The binder, a nanobody, covers a helical face of the UPF0102 protein Maqu_2464, together with a neighboring strand and nearby loops. All structures and outcomes here are computed predictions, and none has been tested experimentally.

Target sequence: MAREGSRKLGQHYEGVAARYLESKGIRIIERNVHNRGGEIDLIGMDAEALVFFEVRFRADGALVDPISSVSAVKQQRLVRAASFYLHRHGLWDRVSRIDVIGITPGHSSKYRIQWIKNAIQAD

Starting binder sequence: QLQLVESGGGLVQAGGSLRLSCTASGSAQSMGWFRQGPGKEREFVAYILFIDGSTYYADSVKGRFTISRDNAKNTLYLQMNSLKSEDTAVYYCAALRIDSKQGAVWGKGTRVTVSS

Modelled complex:
């Protein structure tokens, strides 16, 4: 089914994002988290900050602005899921943020990766 | 800088009701109530997520407590009904910011004592 292929493709790009983030000093601590608020693709530590990552991929290169590719509904679900995570783990005192990782095809079979820090805010 | 001021605590008989208030001086993604009973760790009570108004309650207070918000007054409320002696605690208002600059901001607390 098309959903099986999309799930495997999504897991592939989450892996690409995780390796990229690790190369930049992020310690990935969880993947594919599900809770009452929704789903979180990756969770990692940037020094003392807890970071919730949304990974976006567009094969056609249309991901010029990764933030604009995350719908208002998805943004709400990400904030809700992150809030539930912080609550469940007793981490309301920890500095945290939501980042977006945009992945598109690049030159010479490479990926172009855009990392937008603090990309989703409730304000 | 975000500041939180709680009020409404006091002494109340078991079975009674009390309403706590928390006024915020700025914005946050969510606000909630926590409590710390004598000799216990601080525990979650309830929160409300500002982006869509969704609420979440600890199992121990579900059905008895109601969290709500007045956006115009930037004030969070906790209506506490059917109070039990186990609800005795200092109640803290907290505001969550997910923005990489600071963790949650906490109020100084308001004491609730439930007598039998």

Residues are numbered sequentially along each chain, not by an antibody scheme. Every replacement is made in the binder, on the best design so far, and is judged against that design.

## Variant 1

The first replacement is I to D at position 98, where isoleucine rests against target L86, S96, R97 and I98. Once it is adopted, the binder is predicted to bind far more loosely. No reliable complex emerges, probably because a charge is costly to bury in this partly nonpolar site.

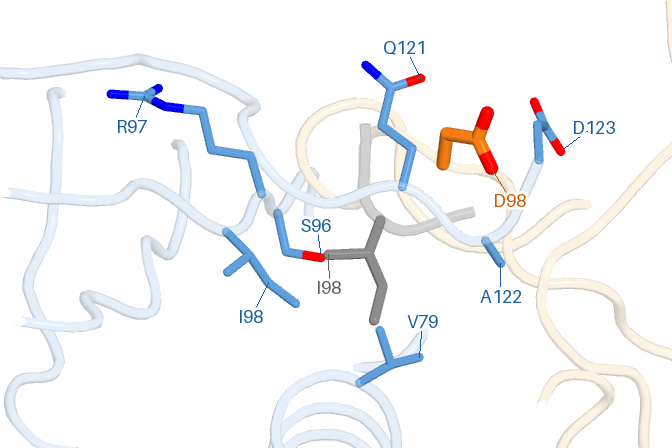
I to D at position 98 is overlaid on the earlier design's pose, with the old side chain gray, the new one orange and target residues, including S96, R97 and I98, blue. These views use one predicted model apiece and draw its polar contacts as dashes; the text goes by what most predictions agree on, which may be fewer bonds.

## Variant 2

The same isoleucine is changed again, with I to T at position 98. Under this replacement, predicted affinity moves sharply downward. The binder cannot be placed with confidence, suggesting that even an uncharged residue is inadequate here if it is smaller and more polar.

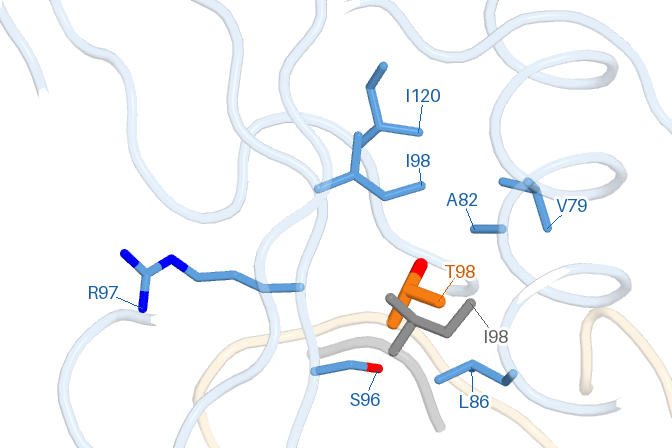
I to T at position 98 is shown with target A82, L86 and I98.

## Variant 3

A to L at position 104 enlarges an alanine that touches target W92 and shares a backbone hydrogen bond with it. The replacement greatly hurts modelled binding. No dependable binding arrangement is found, perhaps because leucine lacks room. The starting design is retained.

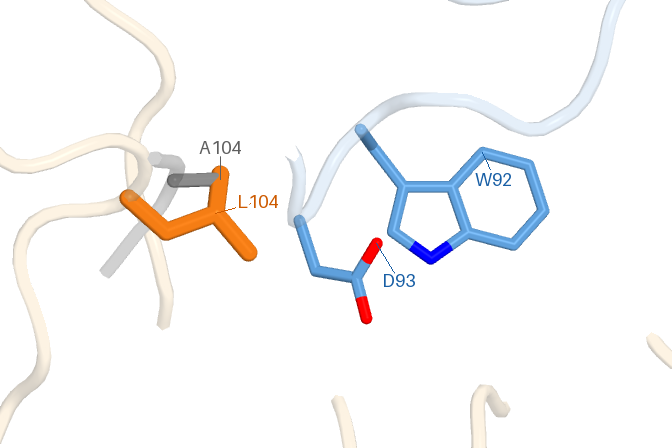
A to L at position 104 is shown with target W92 and D93.

## Variant 4

S to G at position 100 removes a serine that contacts target R97 and bonds, backbone to backbone, with target S96. Grafting it onto the best design so far greatly improves the predicted grip. Glycine keeps only the backbone bond, while binder I98 gains contact with target A82. Glycine may suit the local backbone geometry better than serine, and it is carried forward.

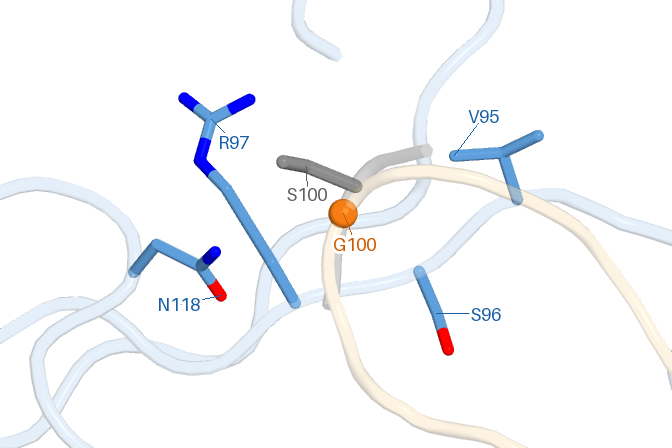
S to G at position 100 is shown with target S96 and R97.

## Variant 5

This variant pairs L to W at position 96 with D to E at position 99. The leucine touches target S83, L86 and W92, and the aspartate's backbone bonds to target S96 and N118. Computed affinity decreases, and neither replacement is kept.

Glutamate preserves those bonds. Tryptophan meets target H87 and W92, bonding to the latter's backbone, but leaves S83 and L86, and binder F44 loses target H87. Crowding by tryptophan is plausible, although the replacements are not tested separately.

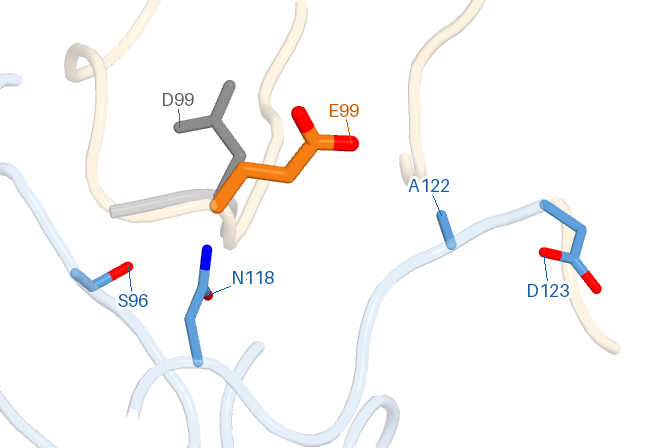
D to E at position 99 is shown with target S96 and N118.

## Variant 6

G to T at position 100 alters the glycine whose backbone pairs with target S96. With it in place, the binder is expected to bind much more loosely. Threonine touches target R97 and N118, but the pairing disappears, as does the bond from binder D99 to target N118. Branching close to the backbone may distort this segment, and glycine stays.

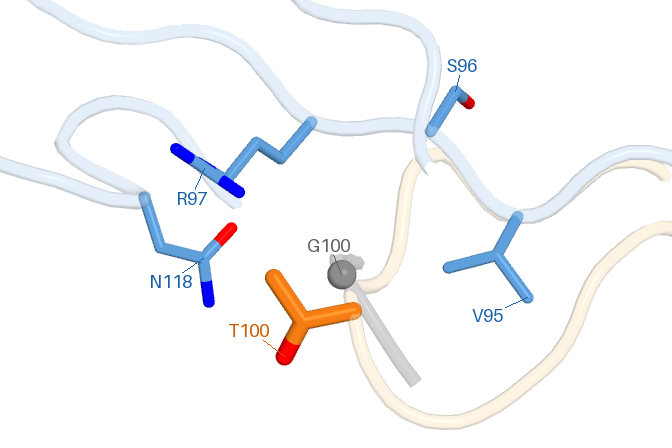
G to T at position 100 is shown with target S96, R97 and N118.

## Variant 7

Next is I to F at position 98. The isoleucine now touches target A82, L86, S96, R97 and I98 and has a backbone bond to target A122. Under this replacement, predicted affinity moves upward.

Phenylalanine keeps the packing and also reaches target F52 and S83, while the bond to target A122 passes to binder R97. The larger ring probably fills the nonpolar site more completely, and it is carried forward.

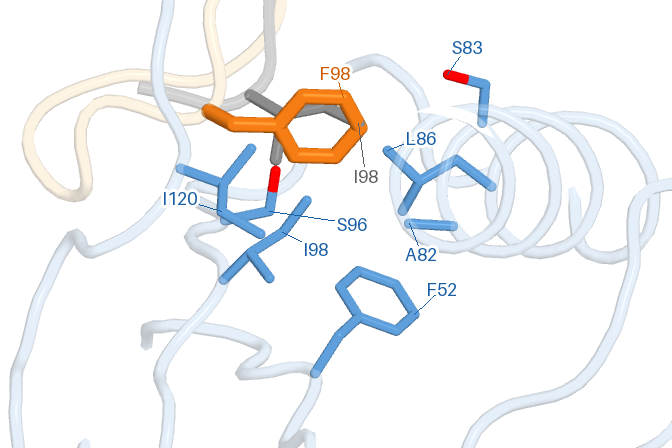
I to F at position 98 is shown with target F52, A82, L86 and I98.

## Variant 8

S to L at position 30 accompanies L to V at position 96. The serine only grazes target S83, whereas the outgoing leucine contacts target S83, L86 and W92. The pair helps modelled binding, and both replacements are carried forward.

Binder L30 now lies against target S83 and W92, and binder V96 touches only W92. Binder L49 and I51 also gain contacts along the target helix. Redistributing nonpolar bulk may improve the fit, but neither replacement can be credited alone.

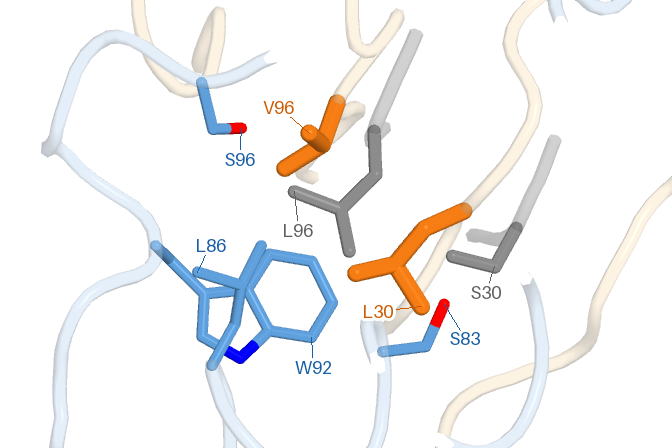
S to L at position 30 and L to V at position 96 are shown with target S83, L86 and W92.

## Variant 9

L to V at position 49 shortens a side chain lying across target V79, R80 and S83. Grafting it in leaves the predicted grip essentially unchanged. Valine gives up only S83, and new contacts elsewhere, including binder V96 with target L86, may compensate. Leucine stays.

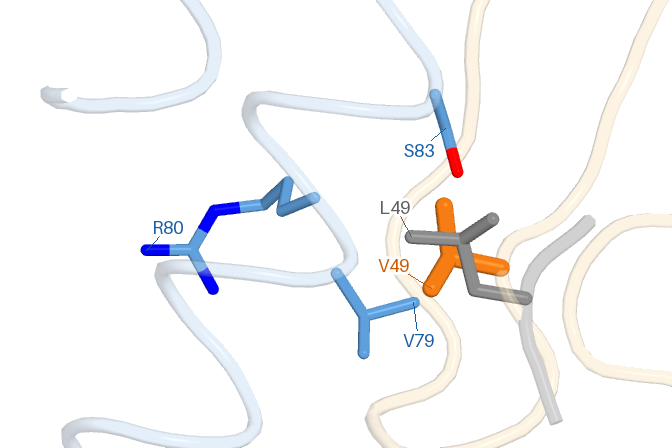
L to V at position 49 is shown with target V79, R80 and S83.

## Variant 10

D to W at position 52 removes an aspartate that touches target Q76 and forms a salt bridge with target R80. Computed affinity is roughly maintained. Tryptophan rests on target Q75, Q76 and V79, so either this packing offsets the lost bridge or the bridge contributes little. Aspartate is retained.

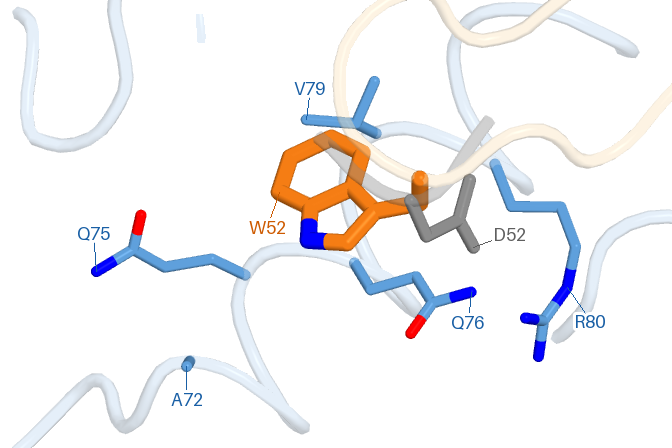
D to W at position 52 is shown with target Q75, Q76, V79 and R80.

## Variant 11

This variant combines S to G at position 27 and Y to F at position 56. The serine skims target A122 and D123, and the tyrosine contacts target F84 and H87. With both adopted, the binder is predicted to bind much as before. Glycine remains peripheral, while phenylalanine keeps the ring's contacts and adds target R36, suggesting that the hydroxyl is dispensable. Neither replacement is kept.

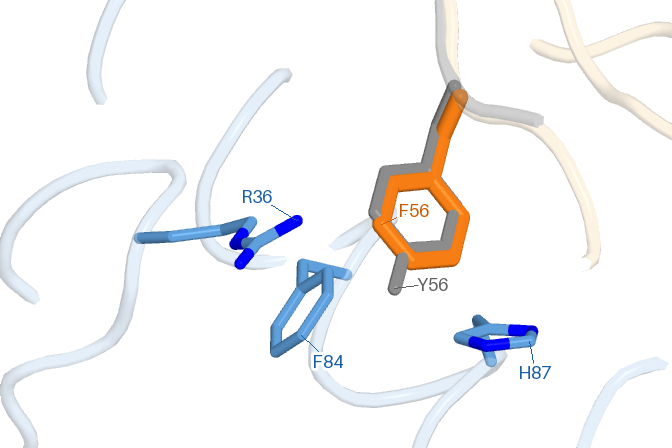
Y to F at position 56 is shown with target R36, F84 and H87.

## Variant 12

S to H at position 27 changes the same peripheral serine, and A to I at position 94 enlarges an alanine touching target W92. Under these replacements, predicted affinity hardly moves. Histidine touches target A122 and bonds to its backbone, and isoleucine still meets target W92. A bond at the rim may gain little over bonding to water. The pair is set aside.

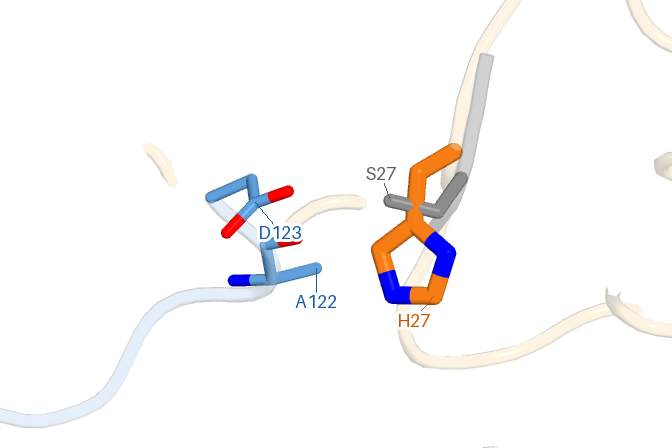
S to H at position 27 is shown with target A122 and D123.

## Variant 13

Q to S at position 102 shortens a glutamine in marginal contact with target V95 and S96. The replacement neither clearly helps nor hurts modelled binding. Serine is similarly detached, which probably explains the result, and it is not kept.

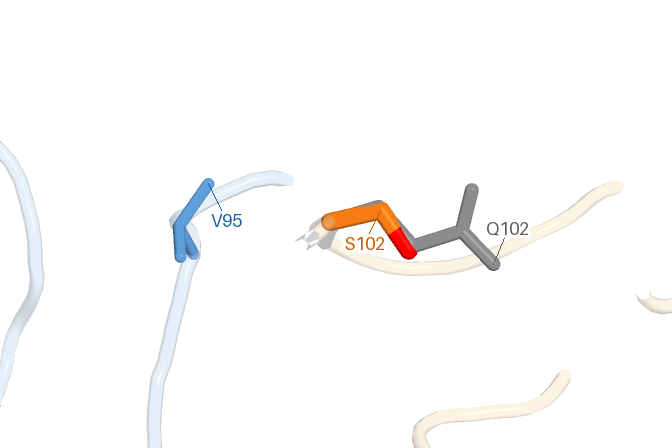
Q to S at position 102 is shown with target V95.

## Variant 14

L to T at position 30 exchanges the leucine lying against target S83 and W92. Grafting it in leaves the expected grip about the same. Threonine keeps both partners and hydrogen-bonds to S83, while binder R42 gains a salt bridge with target D93. These polar contacts may balance the reduced nonpolar surface. Leucine stays.

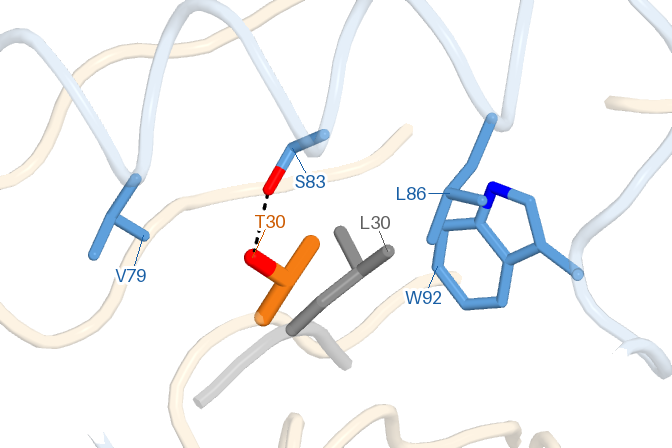
L to T at position 30 is shown with target S83 and W92.

## Variant 15

Y to D at position 47 removes a ring that contacts target H87 and W92. Computed affinity decreases greatly. Aspartate still touches W92 but loses H87, and binder I51 loses target Q75 and V79. A short, charged side chain probably covers this aromatic patch poorly, and tyrosine is retained.

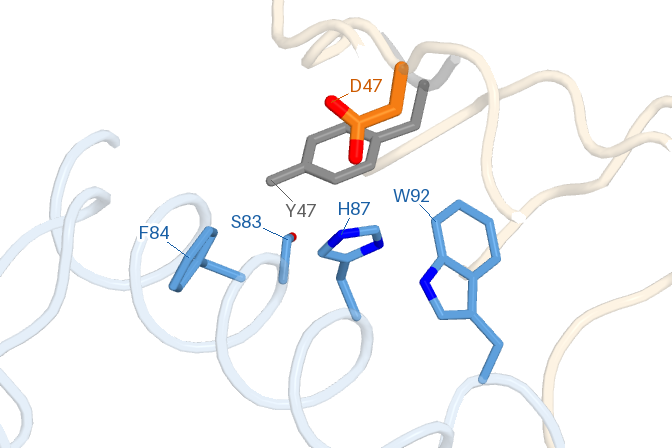
Y to D at position 47 is shown with target H87 and W92.

## Variant 16

D to Q at position 52 is paired with G to W at position 100. The aspartate touches target Q76 and bridges to target R80, and the glycine's backbone bonds to target S96. Once both are adopted, the binder is predicted to bind about as before.

Glutamine loses the salt bridge but bonds to the backbone of target Q76. Tryptophan preserves the bond to target S96 and touches target R97, K117 and N118. Position 100 thus appears able to accept bulk, although opposing effects of the replacements could cancel. Neither is kept.

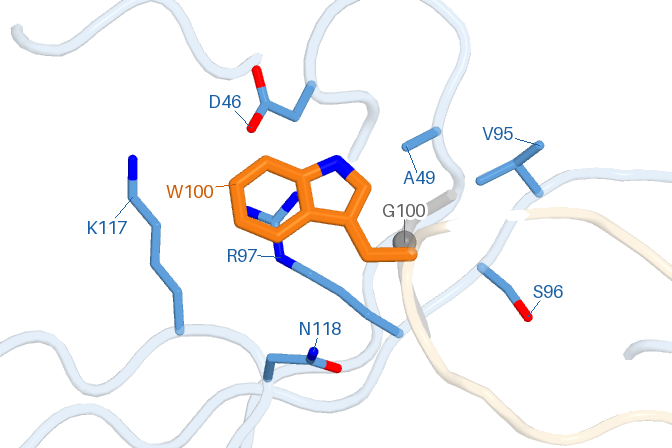
G to W at position 100 is shown with target S96, R97, K117 and N118.

## Variant 17

A to Q at position 104 lengthens the alanine held against target W92 by packing and a backbone bond. Under this replacement, predicted affinity moves steeply downward. Glutamine keeps both interactions, so its own contacts do not explain the loss. Binder L49 and I51 lose some helix contacts, and the extra bulk may shift the binder. Alanine stays.

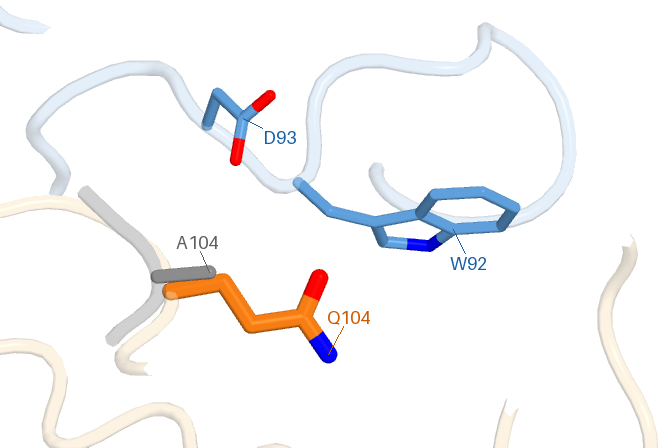
A to Q at position 104 is shown with target W92 and D93.

## Variant 18

S to R at position 27 comes with I to A at position 51. The serine brushes target A122 and D123, and the isoleucine touches target Q75, Q76 and V79. Computed affinity is approximately maintained. Arginine scarcely engages the target and alanine keeps only target Q76, suggesting that neither position is critical. The pair is not kept.

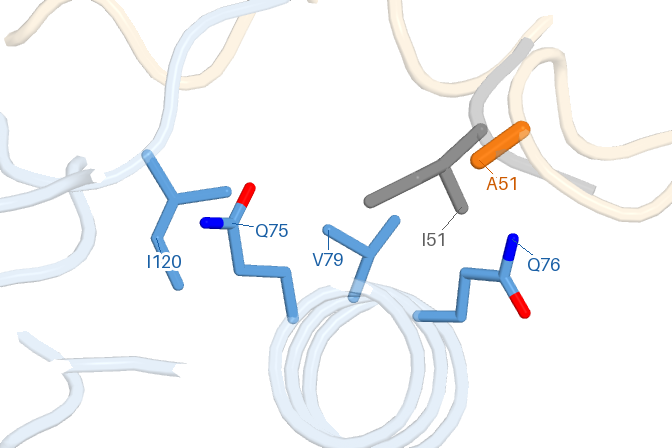
I to A at position 51 is shown with target Q75, Q76 and V79.

## The best design and what the target favors

The best design overall is variant 8, which is predicted to bind far better than the start. It carries S to L at position 30, L to V at position 96, I to F at position 98 and S to G at position 100.

Final binder sequence: QLQLVESGGGLVQAGGSLRLSCTASGSAQLMGWFRQGPGKEREFVAYILFIDGSTYYADSVKGRFTISRDNAKNTLYLQMNSLKSEDTAVYYCAAVRFDGKQGAVWGKGTRVTVSS

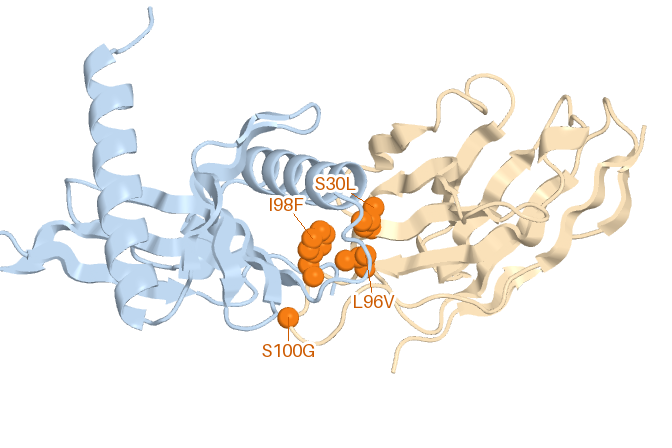
The whole final complex is shown with the target pale blue, the binder pale orange and the side chains that differ from the start as orange spheres.

The predictions favor a large nonpolar side chain at binder position 98, with phenylalanine the best of those tried against target F52, A82, L86 and I98. Beside it, binder positions 99 and 100 pair with the backbone of target S96, and glycine is favored over serine at 100. Around target W92 and H87, the preferred arrangement has tyrosine at binder position 47, a small alanine at 104, and leucine at 30 together with valine at 96, although threonine also serves at 30.

Binder positions 27, 49, 51, 52, 56, 94 and 102 tolerate the replacements tried, several only in pairs, and the salt bridge to target R80 appears replaceable. The predictions argue against aspartate or threonine at binder position 98, threonine at 100, aspartate at 47, leucine or glutamine at 104, and tryptophan at 96 combined with glutamate at 99.